# Mutating an antibody Fv against serine O-acetyltransferase

A lone arginine stands among aspartates and isoleucines in the loops where this antibody Fv meets bacterial serine O-acetyltransferase. All structures and binding changes here come from computer prediction, with nothing measured at the bench.

Target sequence: MGKNTVFSHKGLGVVIGHDTIIGDNCKILHNVTIGGRAGIRANPIIGDNVLIGAGAILLGDIIIGNNVKIGAGSVVVKDIPNNQVVVGNPAKPIKK

Starting design: VH: QVQLVQSGAELKKPGASVKLSCKASGYTSDNEFVSWVKQATGQGLEWIGEIILMIDRAYYNEKFKGRATLTADKSTSTAYMELRSLRSEDSAVYFCARRLGRRPSEIWGTGTTVTVSS VL: DIQMTQSPSSLSASVGDRVTITCKASDHIDDRLAWYQQKPGQAPRLLISGASTLQTGVPSRFSGSGTGKDYTLTISSLQPEDFATYYCQQYTLPLSTFGGGTKVEIK

Predicted starting complex, target first:
Amino acid sequence: MGKNTVFSHKGLGVVIGHDTIIGDNCKILHNVTIGGRAGIRANPIIGDNVLIGAGAILLGDIIIGNNVKIGAGSVVVKDIPNNQVVVGNPAKPIKK
Amino acid sequence: QVQLVQSGAELKKPGASVKLSCKASGYTSDNEFVSWVKQATGQGLEWIGEIILMIDRAYYNEKFKGRATLTADKSTSTAYMELRSLRSEDSAVYFCARRLGRRPSEIWGTGTTVTVSS
Amino acid sequence: DIQMTQSPSSLSASVGDRVTITCKASDHIDDRLAWYQQKPGQAPRLLISGASTLQTGVPSRFSGSGTGKDYTLTISSLQPEDFATYYCQQYTLPLSTFGGGTKVEIK
Repeated sequence: MGKNTVFSHKGLGVVIGHDTIIGDNCKILHNVTIGGRAGIRANPIIGDNVLIGAGAILLGDIIIGNNVKIGAGSVVVKDIPNNQVVVGNPAKPIKK
Repeated sequence: QVQLVQSGAELKKPGASVKLSCKASGYTSDNEFVSWVKQATGQGLEWIGEIILMIDRAYYNEKFKGRATLTADKSTSTAYMELRSLRSEDSAVYFCARRLGRRPSEIWGTGTTVTVSS
Repeated sequence: DIQMTQSPSSLSASVGDRVTITCKASDHIDDRLAWYQQKPGQAPRLLISGASTLQTGVPSRFSGSGTGKDYTLTISSLQPEDFATYYCQQYTLPLSTFGGGTKVEIK
């Protein structure tokens, strides 16, 4: 867990796989799930300054870049480059 | 078809620093990890640390923490390792190795020999 | 830190012999274990990933097994070109560790 990374609502409903890596200055809202996928025994790596919206789901052997914003309820199953804003299921960029 | 080209041999005195380079040639991905591995003559492999290129995040073996610094320049596809306050026991071949995500290292450089002698 | 205890440190065997090399992890590593071959003057070559997945171009006489903390590399019929030193590696993040190595000598 990185420096100054915070969980909104004291992490209410947040589930994070034990080998997940989360960088500095992140904000993780309630009901976020971060874990593996069936058949893939690797949890996400999350960069610095990442905002993860409420109810978002991040799965598998993926890297979330620095300064990424993930919209509420999004389902992220692929790498997200630095500085992207993504939403939806599956999550896709909305400002590129 | 990716190859890792490492910098040339180094001869150093105790207390000096050395900065080794590891350049990827050919196609590369932003999701690469570059690991550094020490092997002293006649000895086994010792993991020094690695850097995650996309997010510029480095992790270190505790034995090298404080003396080793891993950096990368994504524009030139080059990773660097600086080792400070050199001692005679730092004489070794230093390999860089590349992996994608949480997979083991498949691509290795040929190594750089560092000799530390008084 | 997860320590890897590799045994034996060396062995001598004849062409055609079955050879086994073991690695024991100090904690569970979820099959994130690799086996490497290294010949003198060369960089390591990846043989097996994920404890049991044979890399492309590696002869089928090499196999890996194990789970949890206990892992084995097997060479089913030793060939002259298999003279080398073998290393296991756990590659869990954020830290990685190599075993001490096993030198295989052909007699």

Numbering is sequential along each chain. Binder residues are marked VH or VL, and unmarked residues belong to the target.

## VH I55L and VL Q55A

What follows from pairing VH I55L with VL Q55A? The pair is favored by the calculation and becomes the parent for subsequent mutations. In CDR-H2, VH Leu55 still packs against Gly47 and Gly65 and keeps its backbone hydrogen bond to Asn66, but trades packing with Asn66 for Ile63. VL position 55 makes no steady contact either way, so the leucine is the likelier contributor, though neither mutation is tested alone.

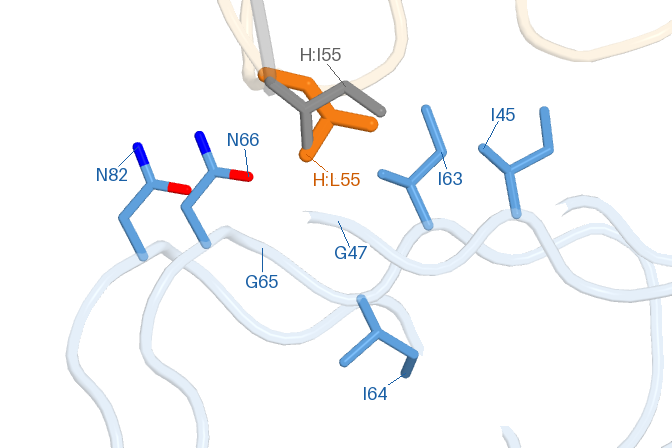
VH I55L near Gly47, Ile63 and Gly65, with the old side chain gray, the new one orange and target residues blue. Dashes in these pictures mark polar contacts in a single prediction; a bond that most other predictions lack is treated as absent in the text.

## VH R102I

How does VH R102I fare in CDR-H3? It is a predicted loss. VH Arg102 forms a salt bridge with Asp19, hydrogen-bonds to the backbones of Asp19, Asn43 and Pro44, and lies against Ala42, Ile45 and Asp61. Isoleucine, lacking charge and side-chain donors, retains only the Asp61 contact.

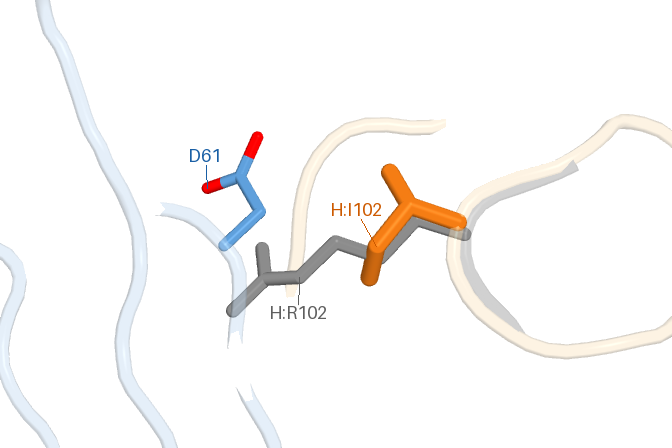
VH R102I beside Asp61, with the old binder laid onto the new pose.

## VH L55Q and VH R102S

What about two polar replacements, VH L55Q and VH R102S? Together they are predicted to be very harmful. VH Gln55 gains hydrogen bonds to the Ile45 and Ile64 backbones but stops packing against Ile63 and Gly65. VH Ser102 bonds to Asp61 in place of the arginine's wider network. The new bonds apparently cannot repay these losses.

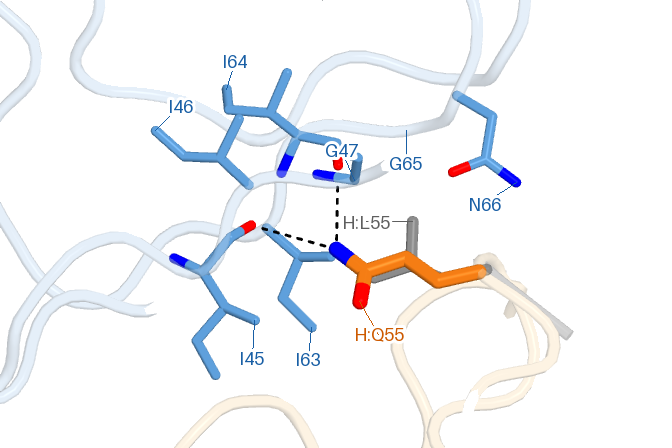
VH L55Q among Ile45, Gly47, Ile63 and Ile64.

## VH I52E

What does VH I52E do in CDR-H2? It is disfavored by the calculation. VH Ile52 only grazes Ile45 and Ile63, whereas glutamate rests against Ile63. Placing a charge beside these nonpolar side chains probably costs more than the contact returns.

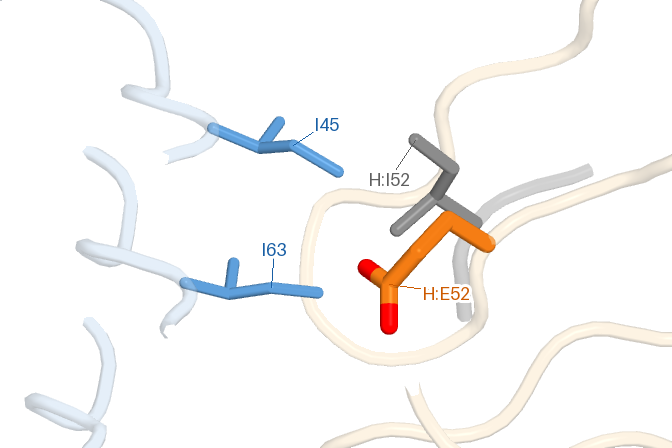
VH I52E beside Ile45 and Ile63.

## VH R102G and VL R32P

How does the parent respond to VH R102G with VL R32P? The result is a predicted loss. VH Gly102 merely brushes Asp61. In CDR-L1, VL Pro32 gives up a salt bridge to Asp19, a hydrogen bond to the Arg41 backbone and contact with Ala42. Asp19 thus loses both positive partners, a plausible cause.

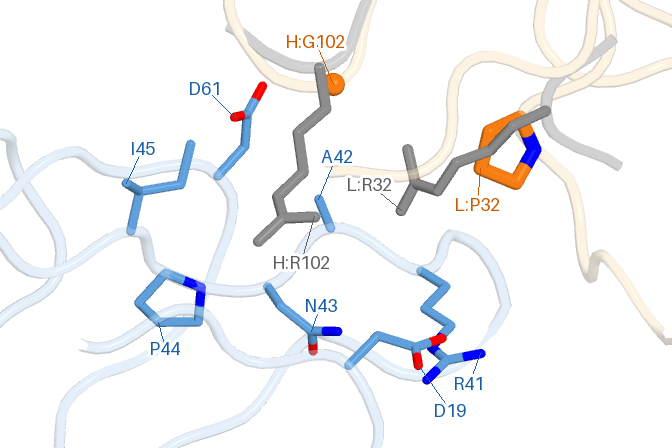
VH R102G and VL R32P around Asp19, Arg41 and Asp61.

## VH L55M and VH Y59P

What happens when CDR-H2 takes VH L55M and VH Y59P? The design is strongly disfavored by the calculation. VH Met55 leaves Ile63 and Gly65 for Ile21, while VH Pro59 loses a glancing contact with Ile21. The pose shifts, and VH Arg57 exchanges its Asp48 salt bridge for one with Asp24. Either mutation could contribute.

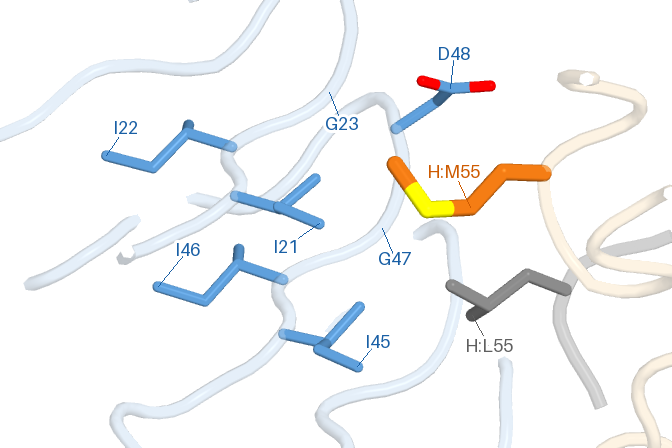
VH L55M near Ile21, Gly47 and Asp48.

## VH L55M

And VH L55M alone? It brings a large predicted loss even without the proline. Methionine keeps Gly47 but loses Ile63, Gly65 and the backbone bond to Asn66. Nearby, VH Met54 and VH Arg57 each lose a hydrogen bond, suggesting that leucine's shape helps seat the whole loop.

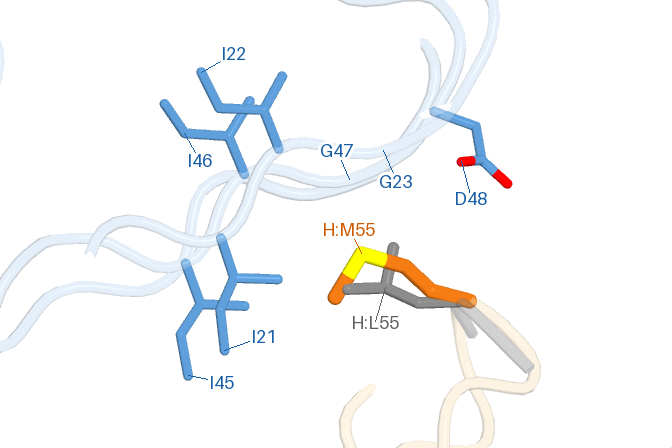
VH L55M near Ile46 and Gly47, with the old binder superposed on the new pose.

## VH M54I and VH L55I

Where do two adjacent isoleucines, VH M54I and VH L55I, lead? They are predicted to be very harmful. Both positions keep their backbone hydrogen bonds but no longer pack against Ile63, and the pose shifts. Side chains that branch next to the backbone may fit poorly side by side here.

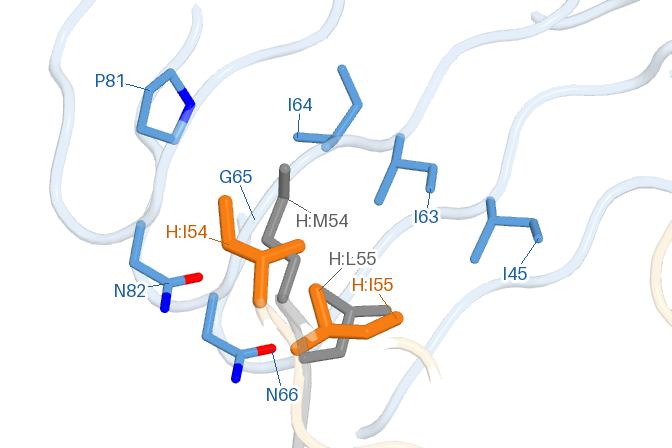
VH M54I and VH L55I near Ile63, Gly65, Asn66 and Asn82.

## VH R57G and VL R32I

What comes of VH R57G with VL R32I? The combination is disfavored by the calculation. VH Gly57 loses the Asp48 salt bridge and the bond to the Ile46 backbone, while VL Ile32 loses the links to Asp19 and Arg41. The pose moves, perhaps because two separate polar anchors disappear together.

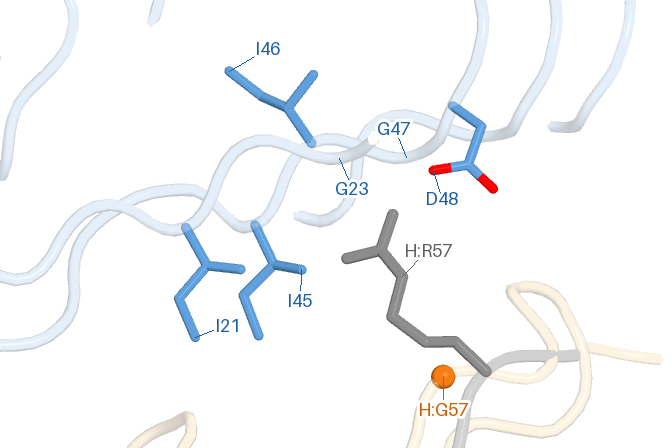
VH R57G beside Ile46, Gly47 and Asp48.

## VH G101R

How does CDR-H3 take another arginine, VH G101R? It is a predicted gain, and this design becomes the parent. Where glycine hardly reaches Asp61, VH Arg101 bonds to that residue's backbone, lies against Ile63 and forms a salt bridge with Asp79. Its long stem and charged tip seem suited to this mixed surface, although VH Phe33 loses contact with Ile63.

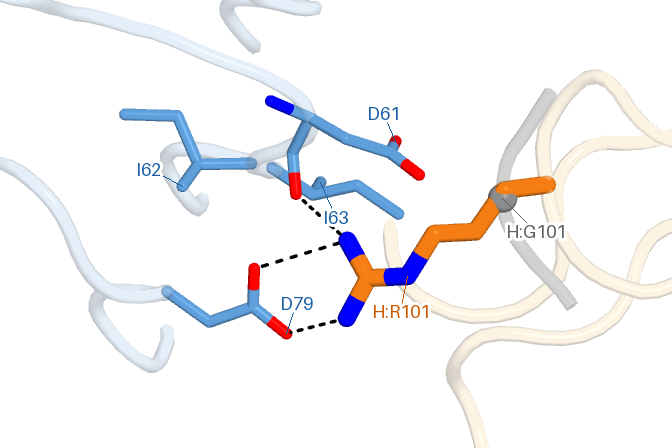
VH G101R with Asp61, Ile62, Ile63 and Asp79.

## VH F33L and VH M54L

What is the effect of VH F33L with VH M54L? The pair is predicted to be helpful and is carried forward. In CDR-H1, VH Leu33 gives up the Ile45 contact and only skims Ile63. VH Leu54 keeps Ile63 and trades packing with Pro81 for Gly65 and Asn82, while VH Arg101 settles against Asp61 and Ile62. The loops may fit more closely overall, but this comparison cannot divide the credit.

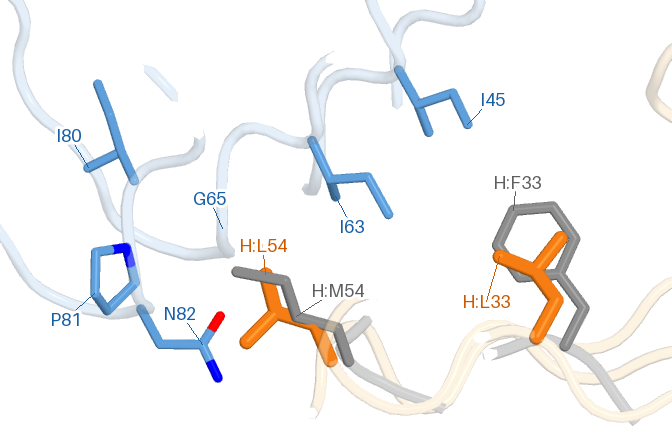
VH F33L and VH M54L near Ile45, Ile63, Gly65 and Asn82.

## VH L54M and VH R101G

What if VH L54M and VH R101G restore two starting residues? This is predicted to be harmless, and the parent stays. VH Gly101 loses the Asp79 salt bridge, but VH Met54 touches Ile63, Gly65, Ile80 and Pro81, and VH Asn31 picks up Ile63. These contacts may compensate, and the retained VH Leu33 may matter more than its sparse contacts suggest.

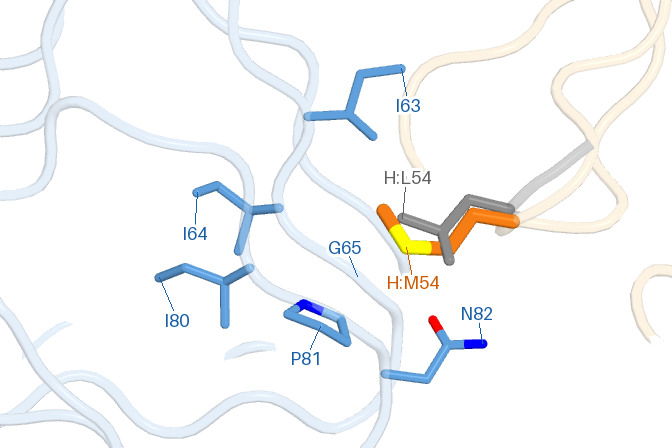
VH L54M among Ile63, Gly65, Ile80 and Pro81.

## VH N31D and VL L93P

How do VH N31D and VL L93P fare together? They produce a large predicted loss. VH Asp31 loses the hydrogen bond to Asp79, which may repel it. In CDR-L3, VL Pro93 gives up most of leucine's contact with Ile21 and Ile45. The pose also shifts, and neither mutation can be singled out.

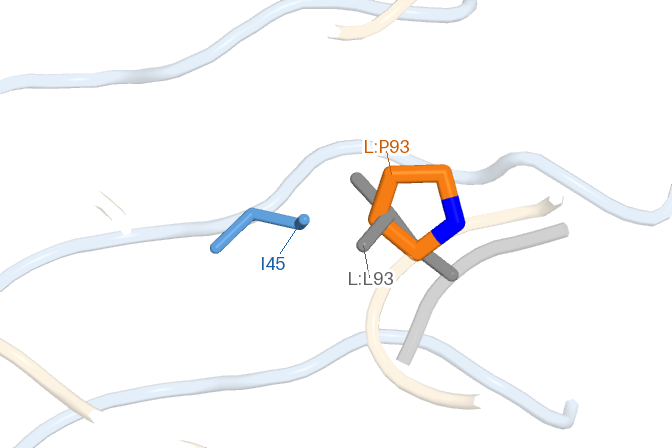
VL L93P beside Ile45, with the old binder overlaid on the new pose.

## VL D30L

What does VL D30L change in CDR-L1? It is strongly disfavored by the calculation. VL Asp30 sits near the like-charged Asp19 but forms a salt bridge with Arg41. Leucine instead packs against Ile40 and Arg41, and VH contacts with Asp79 and Gly65 fall away. The salt bridge may help orient the whole Fv.

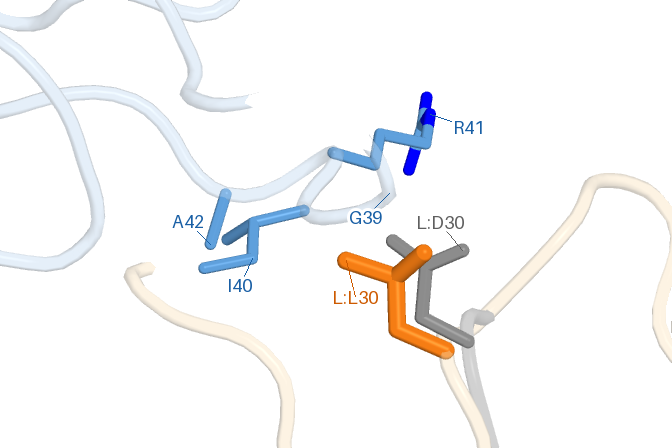
VL D30L near Ile40 and Arg41, with the old binder laid onto the new pose.

## VH R102T and VL R32E

What results from VH R102T with VL R32E? They are predicted to be very harmful. VH Thr102 keeps only packing with Asp61, and VL Glu32 loses the bond to the Arg41 backbone. Removing two positive charges and adding a negative one probably suits this acidic patch poorly.

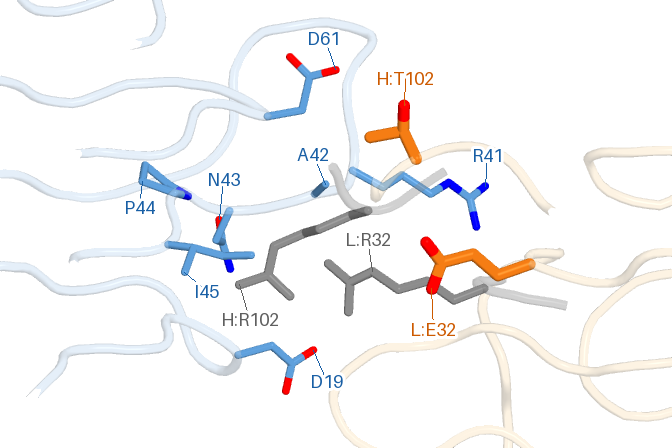
VH R102T and VL R32E around Asp19, Arg41 and Asp61.

## VH L54V and VL D31T

How does VH L54V with VL D31T compare? There is no clear predicted gain or loss, so the parent stays. VH Val54 packs less widely but keeps Ile63 and its backbone bond to Asn82. VL Thr31 loses a salt bridge to Arg41, perhaps tolerably because VL Asp30 remains.

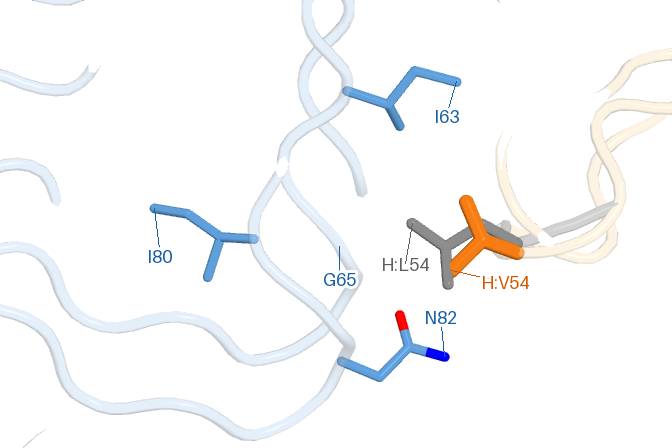
VH L54V near Ile63, Gly65 and Asn82.

## The final design

Which design is best overall? It carries VH F33L, VH M54L, VH I55L, VH G101R and VL Q55A, a large predicted gain over the start, with a confidently modelled interface.

Final design: VH: QVQLVQSGAELKKPGASVKLSCKASGYTSDNELVSWVKQATGQGLEWIGEIILLLDRAYYNEKFKGRATLTADKSTSTAYMELRSLRSEDSAVYFCARRLRRRPSEIWGTGTTVTVSS VL: DIQMTQSPSSLSASVGDRVTITCKASDHIDDRLAWYQQKPGQAPRLLISGASTLATGVPSRFSGSGTGKDYTLTISSLQPEDFATYYCQQYTLPLSTFGGGTKVEIK

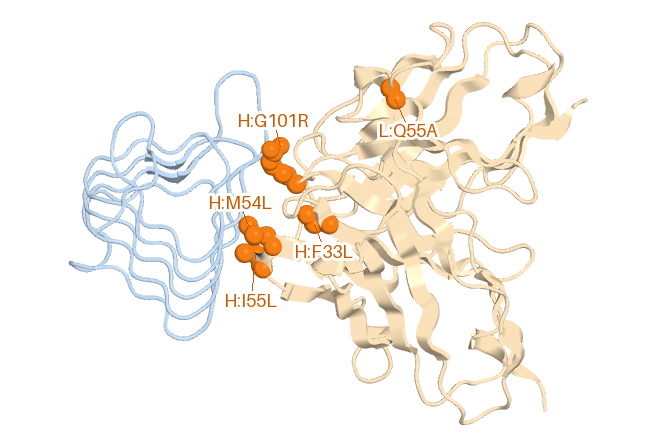
The final complex, with the target pale blue, the binder pale orange and the side chains that differ from the start as orange spheres.

What does this target want from a binder? Around Gly47, Ile63 and Gly65, the predictions favor leucine at VH 55. VH 54 is more permissive, accepting leucine, methionine or valine in designs that preserve its Ile63 contact. VH Leu33 accompanies the best results, though it touches little.

For the aspartates and exposed backbone, the predictions favor arginine, most clearly at VH 102 and, judging from paired mutations, at VH 57 and VL 32. VH Arg101 helps when introduced but appears dispensable in a later combination. Arg41 is best met by VL Asp30, while VH Asn31 at Asp79 and VL Leu93 at Ile21 and Ile45 are supported only as a pair.

The predictions argue against methionine at VH 55, twin isoleucines at VH 54 and 55, glutamate at VH 52, and trading the salt bridges of VH 102 or VL 30 for nonpolar contact.